Substitutions in a nanobody against ribosomal protein eS24

The target is the small ribosomal subunit protein eS24 from Sulfolobaceae.

Target sequence: MSQAQQIKVSDKAEALVENLKENKVIGRKEIKIKVYHIGSPTPSRADIRKAISSFIGAKEDLVVIRKINTGYGAGISEATIHVYSEKDVLSKFEPAHLVNRGNKAKTQGEASG

Starting nanobody, numbered sequentially along the chain: EVKLVESGGGLVQPGGSLRLSCAASDFNIFFATMAWYRQTPGKQRDLVADIDIDGNTNYGDSVKGRFTISRDNTKNTVYLQMNSLKPEDTAVYYCTADGIGLATPDGTGFSWGQGTQVTVSS

Computed backbone of the complex, before any changes:
Amino acid sequence: MSQAQQIKVSDKAEALVENLKENKVIGRKEIKIKVYHIGSPTPSRADIRKAISSFIGAKEDLVVIRKINTGYGAGISEATIHVYSEKDVLSKFEPAHLVNRGNKAKTQGEASG
Amino acid sequence: EVKLVESGGGLVQPGGSLRLSCAASDFNIFFATMAWYRQTPGKQRDLVADIDIDGNTNYGDSVKGRFTISRDNTKNTVYLQMNSLKPEDTAVYYCTADGIGLATPDGTGFSWGQGTQVTVSS
Repeated sequence: MSQAQQIKVSDKAEALVENLKENKVIGRKEIKIKVYHIGSPTPSRADIRKAISSFIGAKEDLVVIRKINTGYGAGISEATIHVYSEKDVLSKFEPAHLVNRGNKAKTQGEASG
Repeated sequence: EVKLVESGGGLVQPGGSLRLSCAASDFNIFFATMAWYRQTPGKQRDLVADIDIDGNTNYGDSVKGRFTISRDNTKNTVYLQMNSLKPEDTAVYYCTADGIGLATPDGTGFSWGQGTQVTVSS
């Protein structure tokens, strides 16, 4: 019960942490949150990533939003989030399109290899 | 970056009690393993107690039954209650945070506070 952590995602959206797991072997934290955004659109991946990174004290580039599902009943979504210890580990376990989201055209050296 | 500030140290007689506090900022302690270590001059730092993200606690053999680690997520603070203090408990006590992805000064995901001195003497 005391594990419910409230996180402000935006002026019109708040999140509660539902589940937190760690895979210490690979260095990944797995977070599931429920986002309450009644009367507002589902928050963007960028908004959620920024809010979670700030709240947990992690660098944004180590945080990946795996998926966002909007549940029946509107205004409530569930987001699955992975946080990595290192970029190299993140790159090994996350699909390239999630890793390169927003950066595909600008990562010339890495994208071409 | 994450910050940890210890307080509550001091001089106490054998058999006495102290409560150490560790205030965390720029991260939420719910997402990290929090621990207390201690160091006497000329020795390595020894684990005193830790509390993981699930709330499971672990203690060094020399402090079991006398020390209790706890945390208050609403105050973002970790405590070490030290009872039945002995002269051999004299040390600098450090609070630590260890969490996957934490933005720490050296980039390791592991951070130390500045330490607080505990002195147990008659």

Every structure and outcome here is a computed view of the interface, and none comes from a laboratory measurement.

Step 1. Following the substitution of Ile100 to Phe in the binder's CDR3, predicted binding is greatly reduced. Ile100 rests against target loop residues Glu22, Gly27, Arg28 and Lys29, or more exactly the strands flanking a loop, along with Tyr84 and Ser85. With Phe, the binder has no reliable placement, which suggests that a rigid ring fits this site less well than a branched aliphatic chain. The starting design remains the parent.

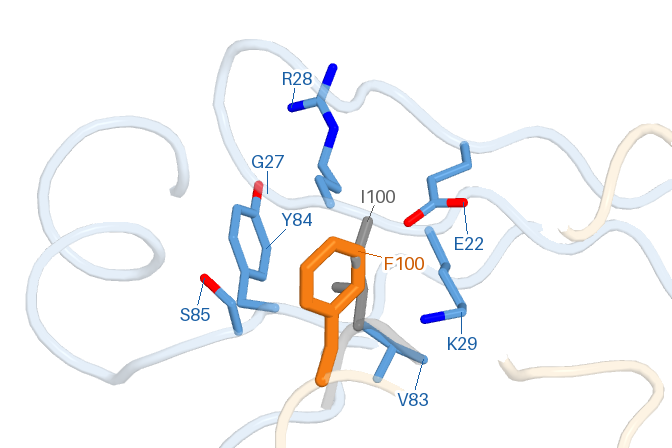
Ile100 to Phe, with the old side chain in gray, the new one in orange, and target residues including Glu22, Lys29 and Tyr84 in blue. Dashes in these pictures mark polar contacts in a single prediction; the description keeps to bonds found in a majority of the models.

Step 2. Under Asp54 to Tyr in CDR2 and Ile100 to Val, the interface is predicted to become stronger. Asp54 has no stable partner, whereas Tyr54 hydrogen bonds to the backbone of target Glu22. Val100 keeps the packing of Ile, adds target Lys24, and makes backbone hydrogen bonds to target Glu22 and Lys29. Binder Asp98 also gains a salt bridge with target Lys24. This step alone cannot divide the credit, and both substitutions pass into the new parent.

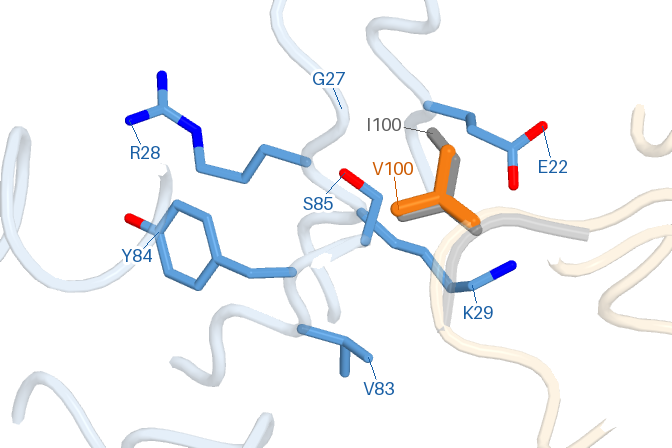
Ile100 to Val, near target Glu22, Arg28, Lys29 and Tyr84.

Step 3. If the binder undergoes Val100 to Ile, its complex is expected to form about as readily. Residue 100 loses its backbone hydrogen bonds and its contact with target Lys24, and the Asp98 salt bridge goes, while binder Gly101 gains a backbone hydrogen bond with target Lys59. This variant differs from the start only by Tyr54, so the tyrosine appears to account for the previous gain. The parent keeps Val100.

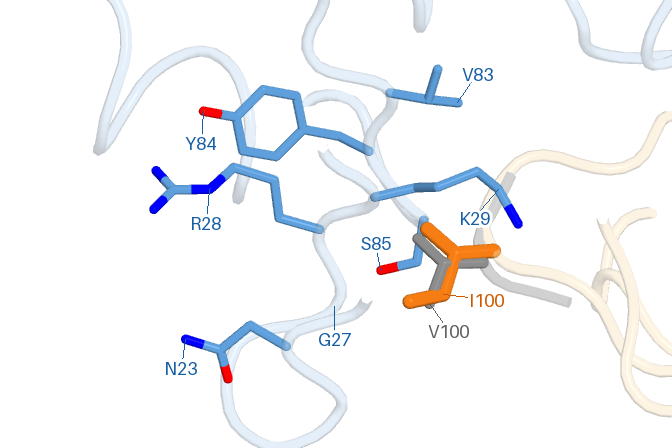
Val100 to Ile, near target Gly27, Arg28, Lys29 and Tyr84.

Step 4. Following Ile53 to Lys in CDR2, the binder is predicted to bind much more weakly. Ile53 makes a hydrophobic contact with Leu20 on a target strand, and the variant cannot be placed with confidence. A charged side chain is probably a poor partner for that leucine. Ile53 stays.

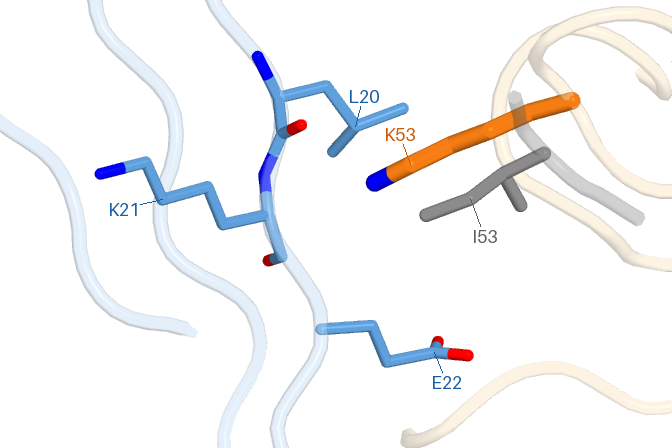
Ile53 to Lys, overlaid on the parent's pose beside target Leu20, Lys21 and Glu22.

Step 5. After Phe31 to Asp in CDR1, modelled binding is sharply reduced. Phe31 lies on a hydrophobic patch of target Val17, Leu20, Ile31, Phe55 and Ile56, and its backbone hydrogen bonds to target Lys29. Asp gives no dependable complex, plausibly because burying a carboxylate among nonpolar groups is costly. The parent is unchanged.

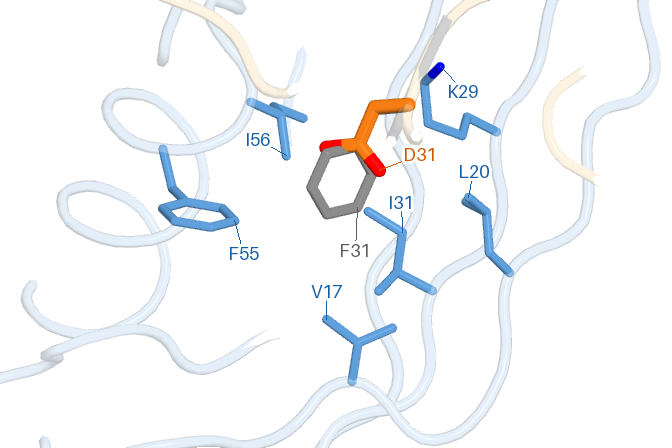
Phe31 to Asp, overlaid on the parent's pose near target Leu20, Ile31, Phe55 and Ile56.

Step 6. With Phe31 to Met and, in CDR3, Leu102 to Gln, the computed interface becomes far weaker. Met offers the hydrophobic patch a flexible chain in place of a ring, and Gln puts an amide where Leu102 only grazes target Ile56 and Gly57. The variant's position on the target is uncertain, and neither substitution can be blamed alone. Both are dropped.

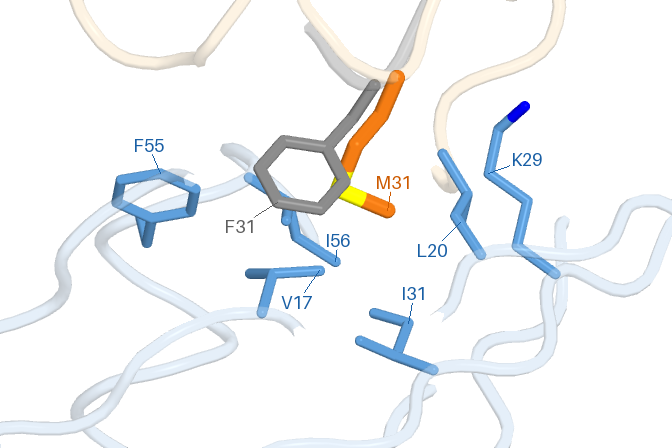
Phe31 to Met, near target Val17, Leu20, Phe55 and Ile56.

Step 7. If the binder takes Tyr54 to Leu together with Leu102 to Phe, the complex is predicted to form much less readily. A leucine side chain cannot reproduce the hydrogen bond from Tyr54 to target Glu22, and Phe102 adds bulk near target Ile56 and Gly57. Either might matter, but no trustworthy pose emerges and their effects cannot be separated. Neither is kept.

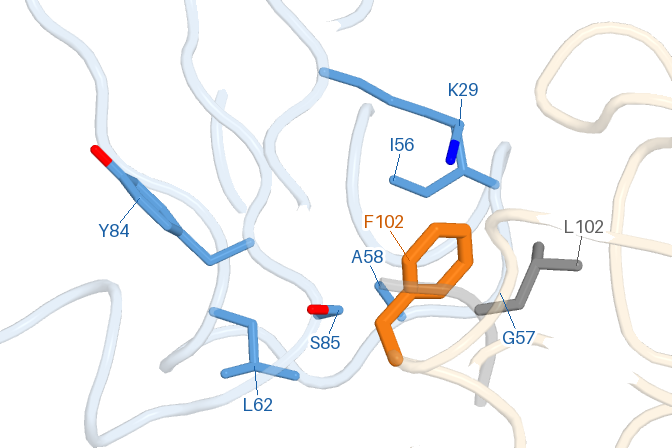
Leu102 to Phe, near target Ile56, Gly57, Ala58 and Tyr84.

Step 8. Following Tyr54 to Trp, the binder is expected to hold the target far more weakly. The parent's hydrogen bond to the backbone of target Glu22 gives way to a complex with no well-defined arrangement. An aromatic ring alone seems insufficient, perhaps because the larger indole cannot put its donor where tyrosine puts its hydroxyl. Tyr54 stays.

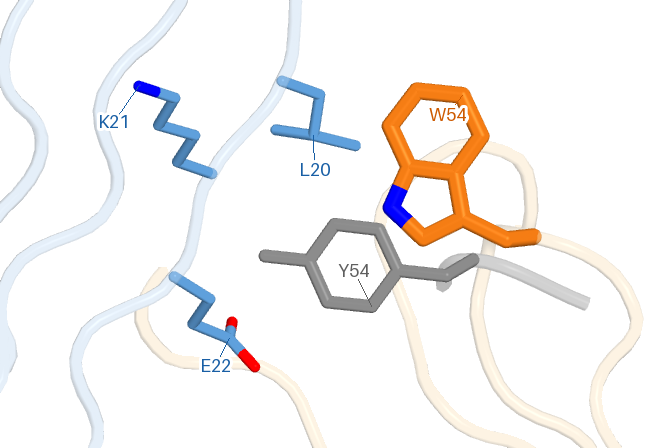
Tyr54 to Trp, overlaid on the parent's pose beside target Leu20, Lys21 and Glu22.

Step 9. After Val100 to Thr, predicted binding falls steeply. Thr has nearly the shape of Val, with a hydroxyl replacing a methyl, yet the binder no longer settles convincingly on the target. Although target Glu22, Arg28 and Lys29 have charged ends, their stems are hydrocarbon, and with target Tyr84 they may present a largely nonpolar surface to Val100. The parent keeps Val.

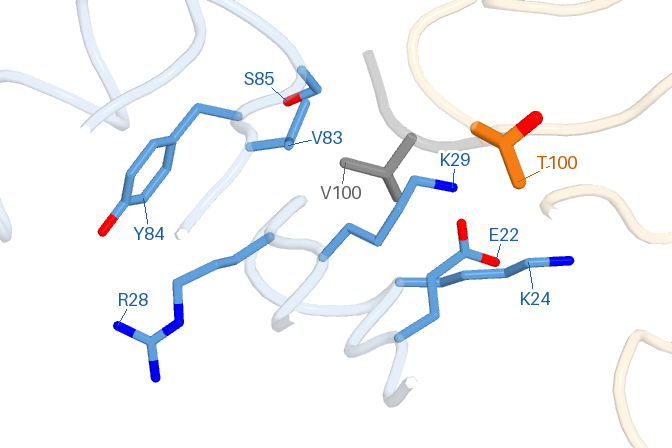
Val100 to Thr, overlaid on the parent's pose near target Glu22, Arg28, Lys29 and Tyr84.

Step 10. Under Gly101 to Trp in CDR3, the modelled interface becomes weaker. Gly101 only skims the target, whereas Trp packs against target Lys29, Ile56, Ala58 and Val83 and forms a backbone hydrogen bond with Lys59. Binder Asn28 and Ala103 also gain interactions. However, binder Phe31 loses target Val17, Asp98 loses its salt bridge, and Val100 loses its hydrogen bond to target Glu22. The ring seems to fit at the expense of its neighbors, and Gly101 stays.

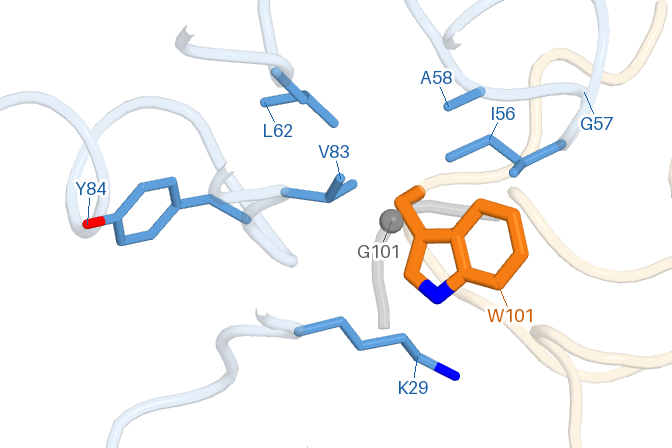
Gly101 to Trp, near target Lys29, Ile56, Ala58 and Val83.

Step 11. If the binder undergoes Phe31 to Ala, the complex is predicted to form more readily. Ala keeps the backbone hydrogen bond to target Lys29 and the contacts with Phe55 and Ile56 on the target helix, but gives up Val17, Leu20 and Ile31. Binder Phe30 also leaves target Leu20, while Ile53 and Tyr54 both reach target Lys21. Removing the ring may let CDR2 sit closer to that strand. This variant becomes the parent.

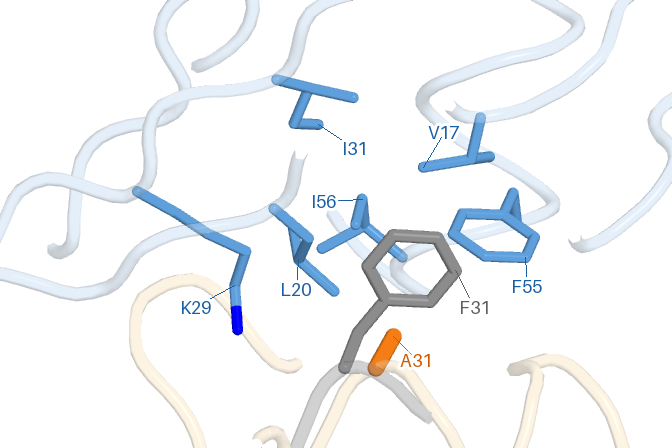
Phe31 to Ala, near target Leu20, Lys29, Phe55 and Ile56.

Step 12. Following Ala31 to Leu, the binder is computed to bind much more weakly. Ala31 sits against target Phe55 and Ile56, but Leu yields no credible pose. Size alone is no explanation, since the larger Phe is accommodated in earlier parents. The branched shape may matter, though the contacts leave this open. Ala31 stays.

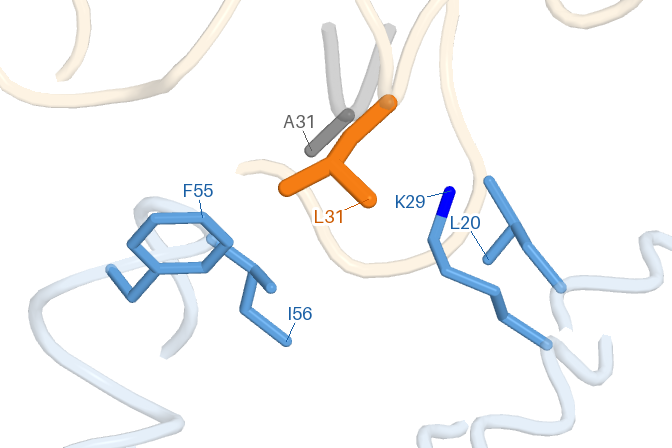
Ala31 to Leu, near target Leu20, Lys29, Phe55 and Ile56.

Step 13. After Tyr54 to Phe and, in CDR3, Thr104 to Gly, expected binding is greatly reduced. Tyr54 touches target Lys21 and hydrogen bonds to Glu22, whereas Phe merely brushes target Leu20. Binder residue 104 has no lasting contact in either form. The missing hydroxyl is a plausible cause, but added loop flexibility from Gly cannot be excluded. Both substitutions are dropped.

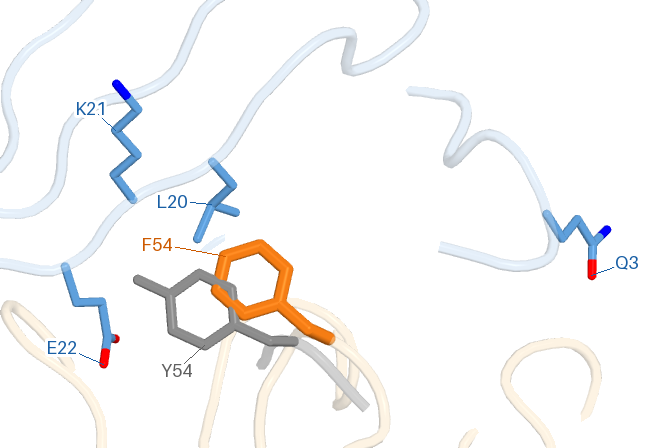
Tyr54 to Phe, near target Leu20, Lys21 and Glu22.

Step 14. With Gly99 to Ala in CDR3, the interface is predicted to become weaker. Both residues make only glancing contact with target Glu22 and Lys29, so the contacts do not explain the loss. Glycine may allow a backbone conformation that positions the neighboring Val100. The parent keeps Gly99.

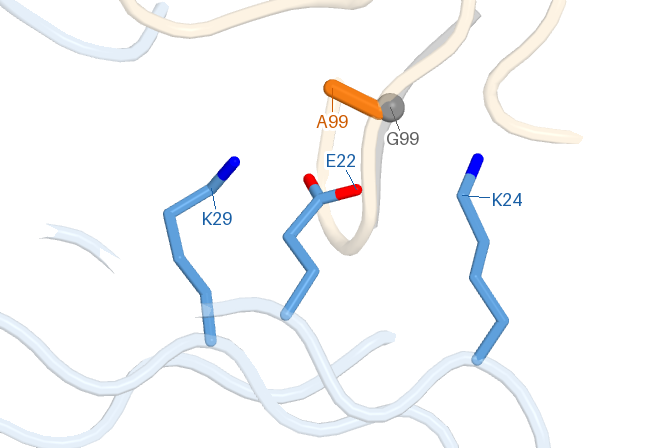
Gly99 to Ala, near target Glu22, Lys24 and Lys29.

Step 15. If the binder takes Phe27 to Asn in CDR1, the complex is expected to form far less readily. Phe27 only lightly touches the target from Ser54 to Gly57, yet with Asn the binder's placement becomes unreliable. Such slight contact hardly explains the loss, so the ring may instead support the shape of CDR1. Phe27 stays.

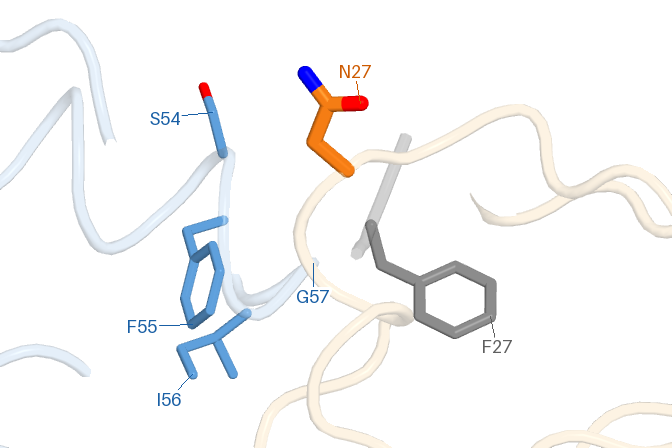
Phe27 to Asn, overlaid on the parent's pose beside target Ser54, Phe55, Ile56 and Gly57.

Step 16. Following Phe110 to Lys in CDR3, the binder is predicted to bind more strongly. Neither side chain makes a consistent contact with the target, so the interface offers no direct explanation. An indirect effect on the conformation of CDR3 is possible. Lys110 is carried into the new parent.

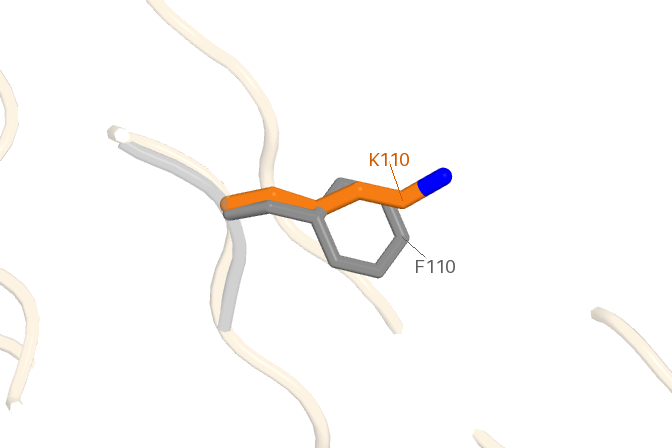
Phe110 to Lys, with no target residue near enough to be shown.

Step 17. After Val100 to Phe, computed binding is much reduced. The ring keeps some of the packing, but loses target Lys24 and Tyr84 and the backbone hydrogen bonds to target Glu22 and Lys29. Binder Ala31 also leaves target Phe55 and Ile56, and Ile53 leaves target Lys21, although binder Phe27 and Phe30 gain hydrophobic contacts. Together with step 1, this suggests that the ring is too bulky for the site and displaces the binder. Val100 stays.

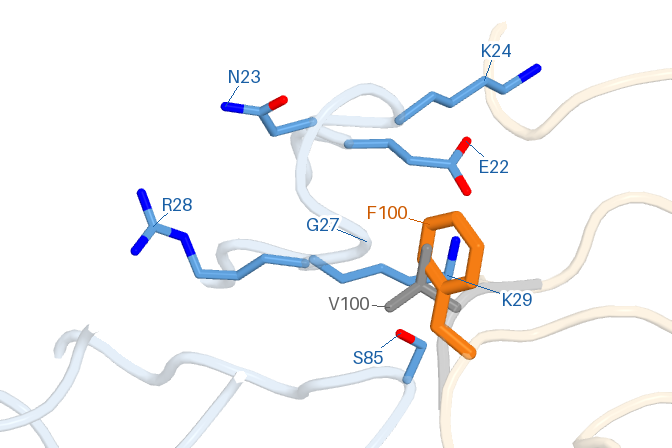
Val100 to Phe, near target Glu22, Lys24, Arg28 and Lys29.

Step 18. Under Phe27 to Asn and, in CDR3, Ala103 to Ser, the predicted interface becomes far weaker. Where Phe27 makes little contact, Asn hydrogen bonds to the backbone of target Ser54 and lies against Ile56 and Gly57. Ser103 preserves the backbone hydrogen bond with target Gly57. Binder Phe30 gains target Val17, Leu20 and Phe55, while Ala31 loses target Phe55. Asn27 is the likelier cause, given its effect alone in step 15. Neither substitution is kept.

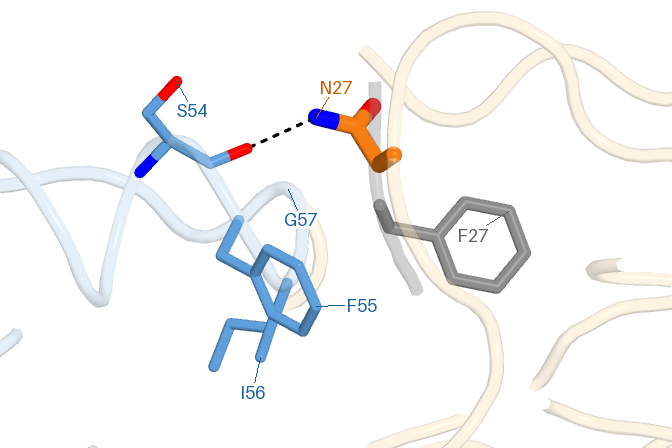
Phe27 to Asn, near target Ser54, Phe55, Ile56 and Gly57.

The best design overall is the parent from step 16, which carries Phe31 to Ala, Asp54 to Tyr, Ile100 to Val and Phe110 to Lys. Its interface is modelled with confidence, and its predicted binding is far better than that of the start.

Final sequence: EVKLVESGGGLVQPGGSLRLSCAASDFNIFAATMAWYRQTPGKQRDLVADIDIYGNTNYGDSVKGRFTISRDNTKNTVYLQMNSLKPEDTAVYYCTADGVGLATPDGTGKSWGQGTQVTVSS

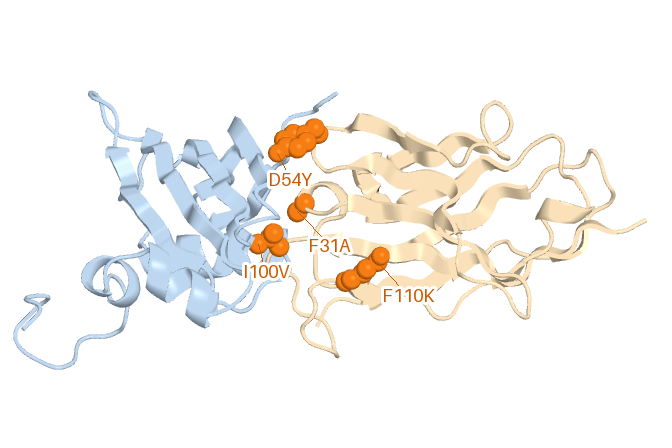
The whole final complex, with the target in pale blue, the binder in pale orange, and side chains that differ from the start as orange spheres.

The predictions favor a binder that engages both the target segment from Leu20 to Lys29 and the helix end around Phe55 and Ile56. On the first, binder position 100 does best with a branched nonpolar residue, Val or Ile, position 53 with the hydrophobic Ile, and position 54 with Tyr, whose hydroxyl can reach the target backbone. On the second, Ala is the best residue tried at binder position 31, while Asn28 and Ala103 supply backbone hydrogen bonds to target Phe55 and Gly57. Binder Phe27, Gly99, Gly101 and Lys110 are preferred despite making little or no contact.

The predictions disfavor Phe or Thr at binder position 100, Lys at 53, Trp at 54, Asp or Leu at 31, and Asn at 27. They also disfavor added bulk that gains local contacts while disturbing existing ones, as Trp does at 101.